# Designing a minibinder against a CheW-like domain-containing protein

Target sequence: MSTKGFIELLRLSKRGNKSQLHQKNEAHRWSGVAFEIMGQYFIAPLGEVSEVIYPPQYTAVPKVNNWLNGIANIRGKLLTLTDLSHFITGQQSTFHSTQKVICIQHAEQYIGVTVDRVLGIQHFNKKSYFSENNDLDQMLKQYCAGYFKHHQQVWNIFMFSRLLNDQAYMKGV

Starting binder: MKKLKKKIKLIKRQIKKVYRQLLRVFLRFQSESGGKDPELMKQMRKLLKRYLKLIAEYYKIKKKLNQ

Here is the predicted structure of the unmutated complex.
Amino acid sequence: MSTKGFIELLRLSKRGNKSQLHQKNEAHRWSGVAFEIMGQYFIAPLGEVSEVIYPPQYTAVPKVNNWLNGIANIRGKLLTLTDLSHFITGQQSTFHSTQKVICIQHAEQYIGVTVDRVLGIQHFNKKSYFSENNDLDQMLKQYCAGYFKHHQQVWNIFMFSRLLNDQAYMKGV
Amino acid sequence: MKKLKKKIKLIKRQIKKVYRQLLRVFLRFQSESGGKDPELMKQMRKLLKRYLKLIAEYYKIKKKLNQ
């Protein structure tokens, strides 16, 4: 399901006026963009993600910070491209054909975050929520708001707002 | 509180100004030399650093305002 198609589904759900399907989907449902970093699975709140794109052609701008790949022009908007795996590990990422860029409009910035894979829009029962994942790396845990467990898989709730408010990530020094 | 809100307004205005400058230089860099002009790259780097620094300051002030 594309991000555009999901936005239409949310609009129908917000009307709250229709079928049994809308009621089933709204009452206990939490929805987000599922993605993977270094073999771990995450889900970001749908409202925090503007779009998911293939890695675009970009202009490298060196000597700004280590995980900033560069900038791109996306339909007249300046996108700053960053590498989340590089930020976490301190090591430059290698190309993977599965990589995607999650684009976030956050305050006065349009920022692209490269991730290893995007798994689409996924839906979770709010009752499957757990507040702490003690197995998650401490650096990642600070950006997470718990997890969902679904089909024996842990989906860490990743808050891009927390990442983008972090001075360590934004300044790069 | 009033001082922090005034600061946010000022910084947002500065961010928009630097954003417009950065976008303008970026588009020139791409079109005029096929992305190879070192002086435009130097300008882009300076503007991008300024832009990110203002963004960081914006968030620092916004965090204080929300406390």

Every structure and effect described here comes from computational prediction, not measurement.

## Candidate 1

Q30E is predicted to leave binding essentially unchanged. Gln30, on the binder's first helix, only grazes target Thr59, and glutamate does the same, so the new charge has little to act on. The starting design remains the baseline.

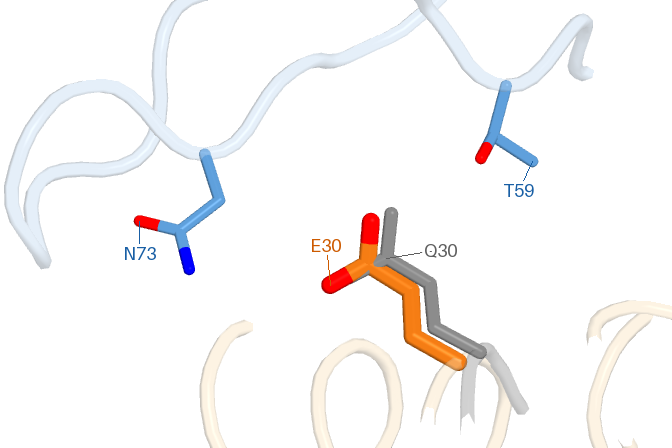
Q30E near target Thr59 and Asn73, with the old side chain in gray, the new one in orange and target residues in blue. In every panel, a dashed line is a polar contact in that particular model; the text goes by what most predictions agree on, which may be fewer bonds.

## Candidate 2

L23F + I55A + K60R is expected to neither help nor hurt, and is set aside. On the first helix, Phe23 extends leucine's contact with target Leu78 to Asn73, Gly76 and Lys77. On the second, Ala55 still meets target Gln109, Arg60 stays as peripheral as the lysine, and Ala56 loses its backbone hydrogen bond to target Gln167. Gains and losses may cancel here.

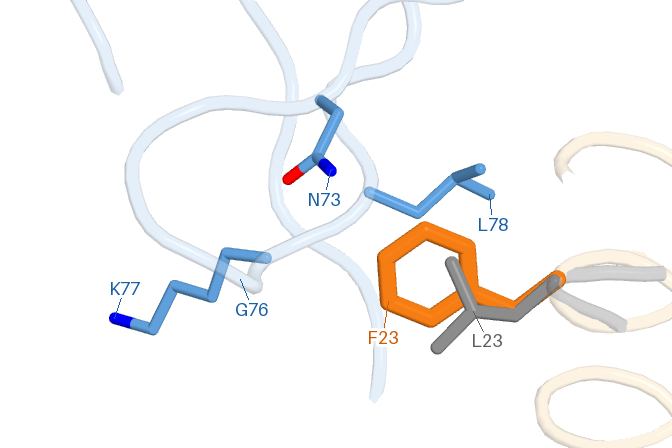
L23F beside target Asn73, Gly76, Lys77 and Leu78.

## Candidate 3

L22K + A56V + Y59H is predicted to weaken binding sharply, and is dropped. Lys22 puts a charge against target Ile71 and Leu78, where leucine offered Leu78 a hydrophobic partner. Val56 touches target Gln167 but lacks alanine's backbone hydrogen bond to it. His59 gives up tyrosine's contacts with target His106 and Ala107, and hydrogen-bonds to Asn165. The charge on a greasy surface is a plausible culprit, but the three effects cannot be separated.

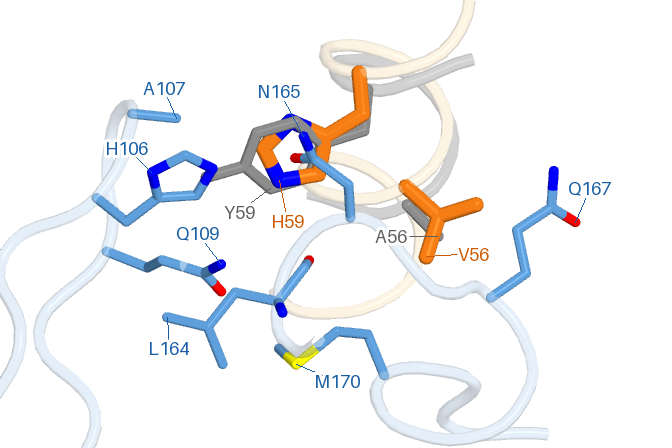
Y59H and A56V, with target residues including His106, Ala107, Asn165 and Gln167.

## Candidate 4

L27T makes no appreciable difference to predicted binding and is not kept. The binder's Leu27 only brushes target Asn73, and threonine finds no lasting partner, suggesting that this first-helix position contributes little.

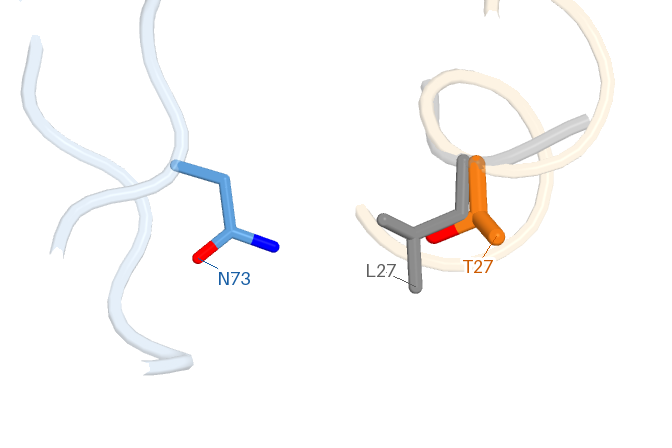
L27T near target Asn73.

## Candidate 5

Y59I is predicted to strengthen binding and becomes the new baseline. Near the end of the second helix, Tyr59 makes two hydrogen bonds to target His106 and rests against Ala107 and Asn165. Isoleucine abandons His106 but keeps the other two contacts, while binder Ile55 now also reaches Ala107. A compact aliphatic side chain may fit this spot better, and the tyrosine's hydrogen bonds appear dispensable.

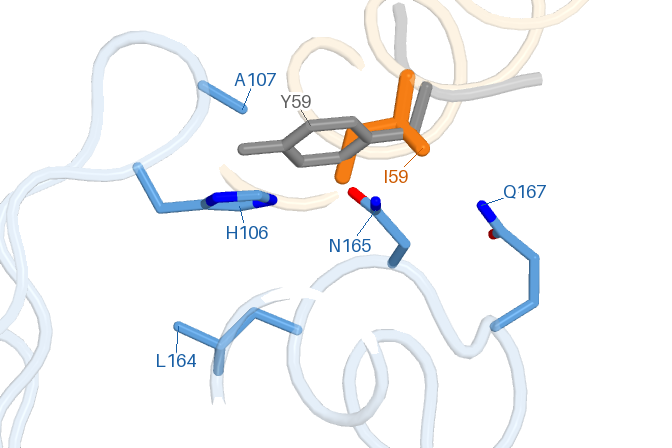
Y59I among target His106, Ala107, Leu164, Asn165 and Gln167.

## Candidate 6

R45E is computed to be neutral, so the baseline stands. Arg45, on the second helix, leans on target Val61, and glutamate keeps that contact and adds Pro62. Tolerance of a charge reversal suggests that the side chain's hydrocarbon stem matters more to this loop than its tip.

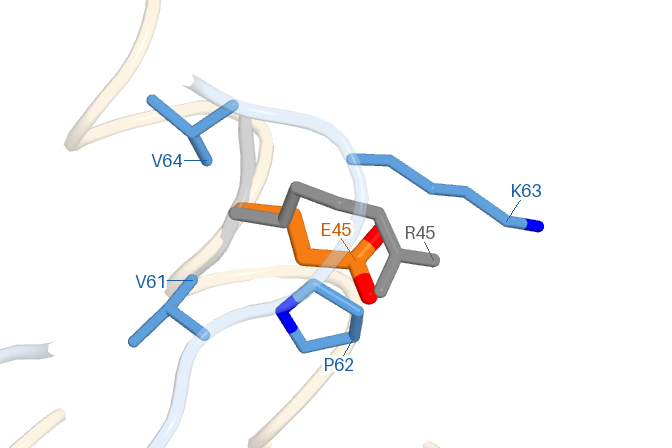
R45E along the target loop of Val61, Pro62, Lys63 and Val64.

## Candidate 7

L22D + R45E + L48Y is expected to hurt badly and is discarded. Leu48, on the second helix, sits in a hydrophobic patch formed by target Val61, Val64, Leu68 and Ile71. Tyrosine retains only Ile71 of these, reaching instead to hydrogen-bond with Thr80. Asp22 sets a carboxylate against target Leu78, while Glu45 still touches Val61. Since R45E alone is neutral, the damage probably comes from the vacated patch, the misplaced charge or both.

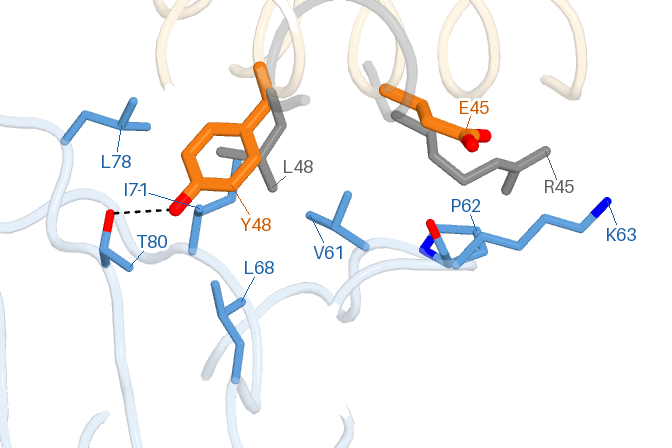
L48Y and R45E, with target residues including Val61, Leu68, Ile71 and Thr80.

## Candidate 8

I55N leaves predicted binding about where it was and is not adopted. Ile55 lies against target Ala107 and Glu108. Asparagine shifts to Glu108 and Gln109 and hydrogen-bonds to the Glu108 backbone, but binder Lys12 loses its salt bridge to that glutamate, perhaps making an even trade.

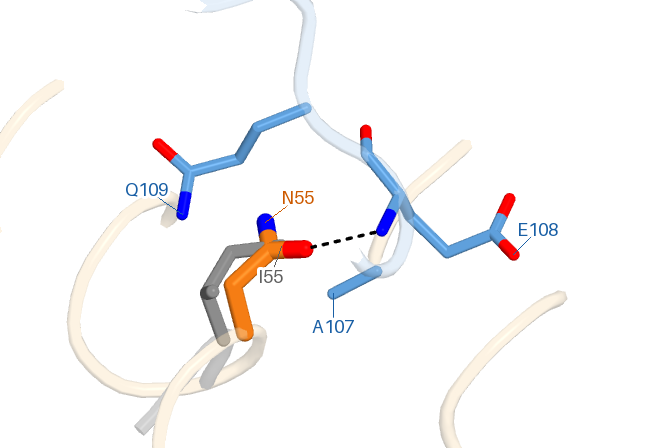
I55N beside target Ala107, Glu108 and Gln109.

## Candidate 9

K16R is expected to have little effect, and the baseline stays. Lys16, on the first helix, is just within reach of target Glu108, and the longer arginine forms a salt bridge with it. Binder Ile55 meanwhile loses contact with target Ala107 and Glu108, which may offset any benefit.

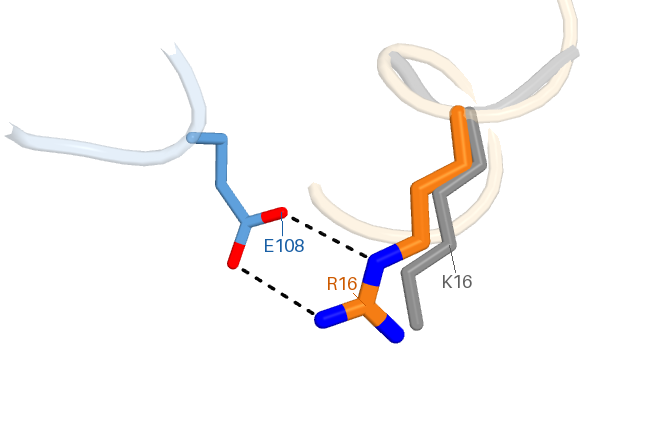
R16, from the mutation K16R, beside target Glu108.

## Candidate 10

With K49V, computed binding holds steady and the baseline is unchanged. Valine preserves this second-helix position's contact with target Val64 but cannot make lysine's hydrogen bond to the Lys63 backbone. That bond seems to be worth little, although new contacts from binder Ala56 and Ile59 to target Met170 could compensate.

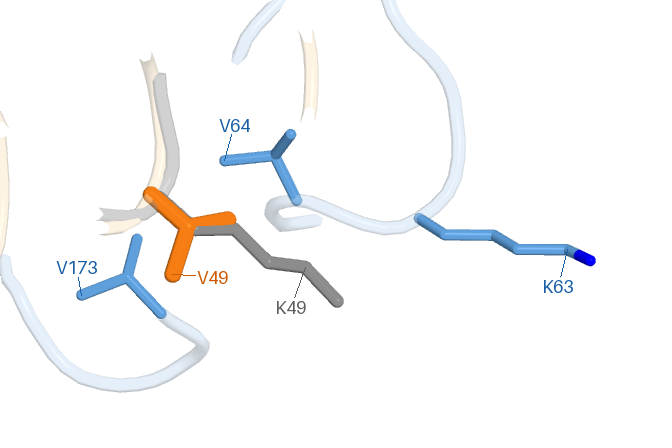
K49V with target Lys63, Val64 and Val173.

## Candidate 11

Q30E, now on the baseline carrying Ile59, is again predicted to be neutral and is not kept. Glutamine's glancing touch on target Thr59 gives way to no consistent contact, so there is apparently little to lose.

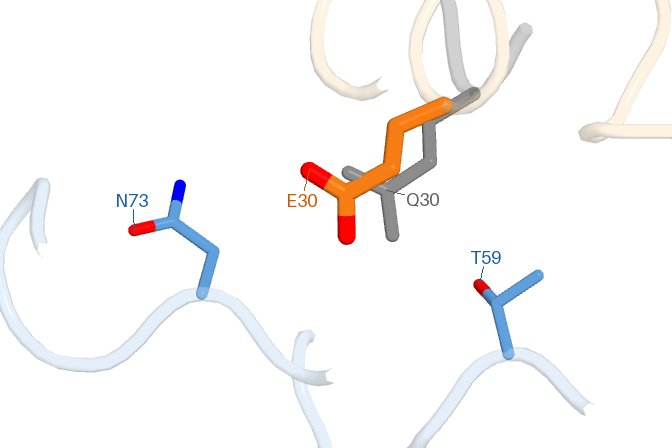
Q30E near target Thr59 and Asn73.

## Candidate 12

Y19F is predicted to diminish binding greatly and is rejected. Tyr19, on the first helix, both lies against target Leu78 and hydrogen-bonds to its backbone. Phenylalanine keeps the nonpolar contact but has no hydroxyl for the bond. Since that hydroxyl is the only chemical difference, the polar link to the target strand looks like a key anchor.

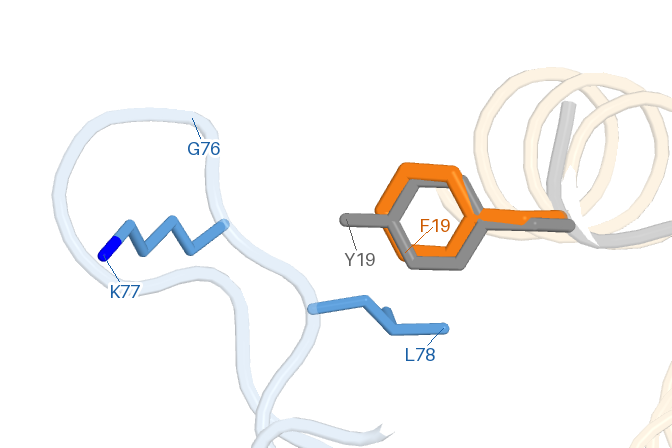
Y19F beside target Gly76, Lys77 and Leu78.

## Candidate 13

F26H is computed to be neither favorable nor unfavorable, and is left behind. Phe26, on the first helix, covers target Thr59, Ile71, Ala72 and Asn73. Histidine lets go of Asn73 but gains a hydrogen bond to Thr59, so this site seems able to trade some packing for a polar interaction.

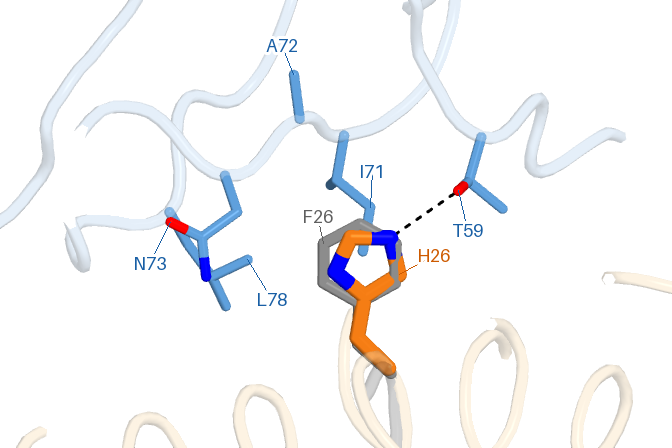
F26H with target Thr59, Ile71, Ala72, Asn73 and Leu78.

## Candidate 14

Y19E + F26Q + I55N is predicted to boost binding, and all three mutations join Y59I in the new baseline. Glu19 preserves both the contact with target Leu78 and the hydrogen bond to its backbone, supporting the idea that the bond matters more than the aromatic ring. Gln26 relinquishes target Ala72 and Asn73 but hydrogen-bonds to Thr59 and the Ile71 backbone. Nearby, binder Leu22 picks up target Ile71, and Leu23 picks up Asn73 and Leu78.

Asn55 again bonds to the target's Glu108 backbone, and binder Lys12 again loses its salt bridge. I55N alone is neutral, which points toward the first-helix mutations, but neither is tested singly and the three may act together.

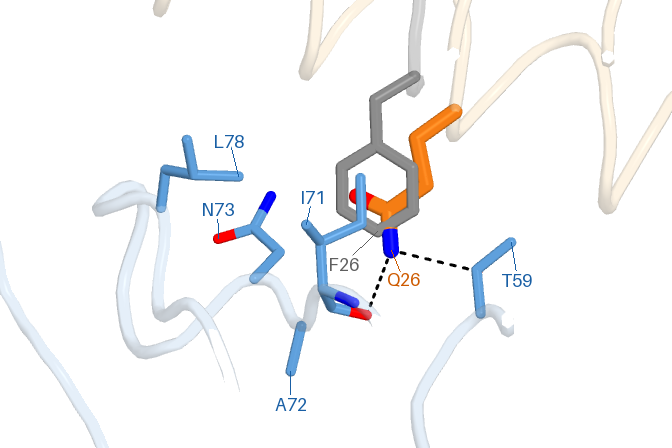
F26Q with target Thr59, Ile71, Ala72, Asn73 and Leu78.

## Candidate 15

Q30E + M44I + R45E brings no real change in predicted binding and is not carried forward. In this baseline Gln30 hydrogen-bonds to target Thr59, and glutamate does too. Ile44, on the second helix, exchanges methionine's contact with target Thr59 for one with Val61. Glu45 stays against target Lys63 and Val64 but loses arginine's hydrogen bond to the Pro62 backbone, which appears to cost little in this combination.

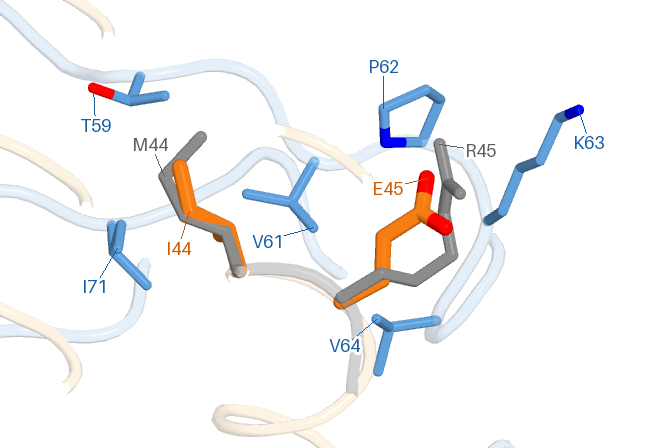
R45E and M44I, with target Thr59, Val61, Pro62, Lys63, Val64 and Ile71.

## Candidate 16

L23F, this time alone, is computed to be unfavorable, so leucine stays. The ring adds target Gly76 and Lys77 to the existing contacts with Asn73 and Leu78, but binder Gln26 loses its hydrogen bond to the target's Ile71 backbone. The extra bulk may disturb that neighbor. This would fit the neutral result of candidate 2, where Phe26 had no such bond to lose, though other mutations were present there.

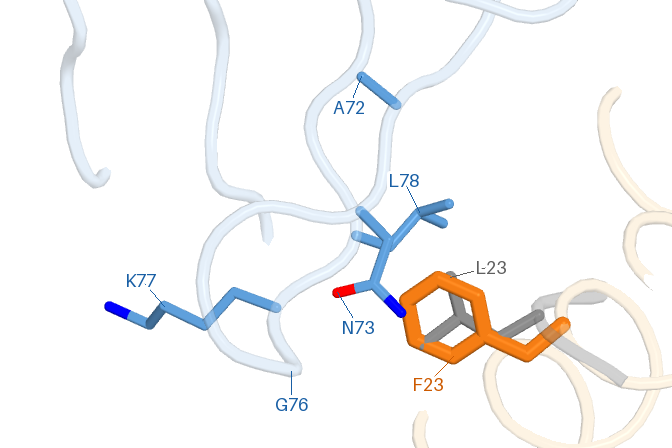
L23F beside target Ala72, Asn73, Gly76, Lys77 and Leu78.

## Candidate 17

K12R + M44I + A56R is expected to bind about as well as the baseline, which is retained. Arg12 touches target Glu108 much as lysine does, and Ile44 again moves from target Thr59 to Val61. Arg56 turns alanine's faint contact with target Met170 into packing and a hydrogen bond to its backbone, while binder Tyr51 gains a bond to the target's Glu108 backbone. The contacts do not explain why these additions yield no gain.

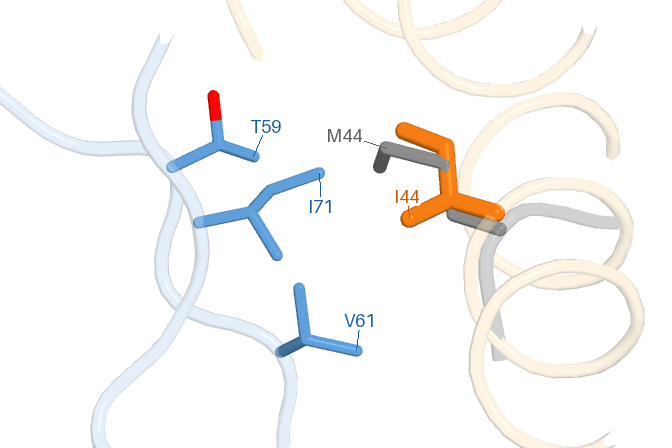
M44I with target Thr59, Val61 and Ile71.

## The final design

The best design is candidate 14, carrying Y19E + F26Q + I55N + Y59I. It is predicted to bind more strongly than the starting design, and its interface is modelled with confidence.

Final sequence: MKKLKKKIKLIKRQIKKVERQLLRVQLRFQSESGGKDPELMKQMRKLLKRYLKLNAEYIKIKKKLNQ

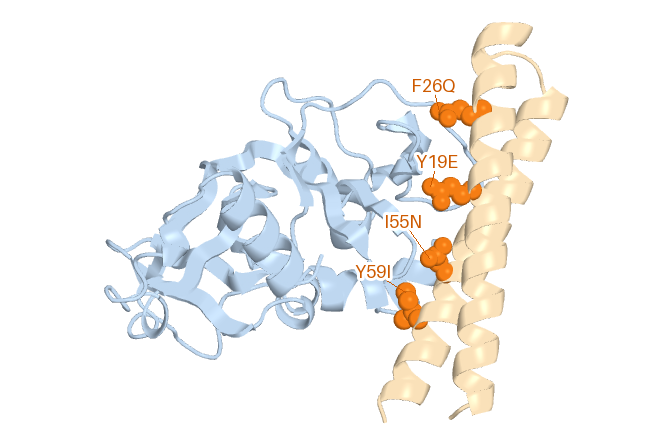
The final complex, with the target in pale blue, the binder in pale orange and side chains that differ from the start as orange spheres.

## What this target wants

The predictions favor a side chain at binder position 19 that can hydrogen-bond to the backbone of target Leu78. Tyrosine and glutamate both do so, and phenylalanine is costly. Around it, they favor leucine at 22 and 23 against the target's strands. Position 26 accepts an aromatic or polar residue, with glutamine bonding to target Thr59 and Ile71 in the best design.

On the second helix, the favored arrangement has Leu48 filling the patch of target Val61, Val64, Leu68 and Ile71, and a compact isoleucine at 59 against target Ala107. Position 55 takes either isoleucine or asparagine beside the target's Glu108 loop. Binder positions 12, 16, 27, 30, 44, 45 and 49 tolerate the substitutions tried, and an added salt bridge to target Glu108 brings no predicted gain.

Besides losing the hydrogen bond at 19, the predictions argue against phenylalanine at 23 alongside Gln26. A charge at 22 and tyrosine at 48 are also best avoided, though those warnings rest only on combined mutations.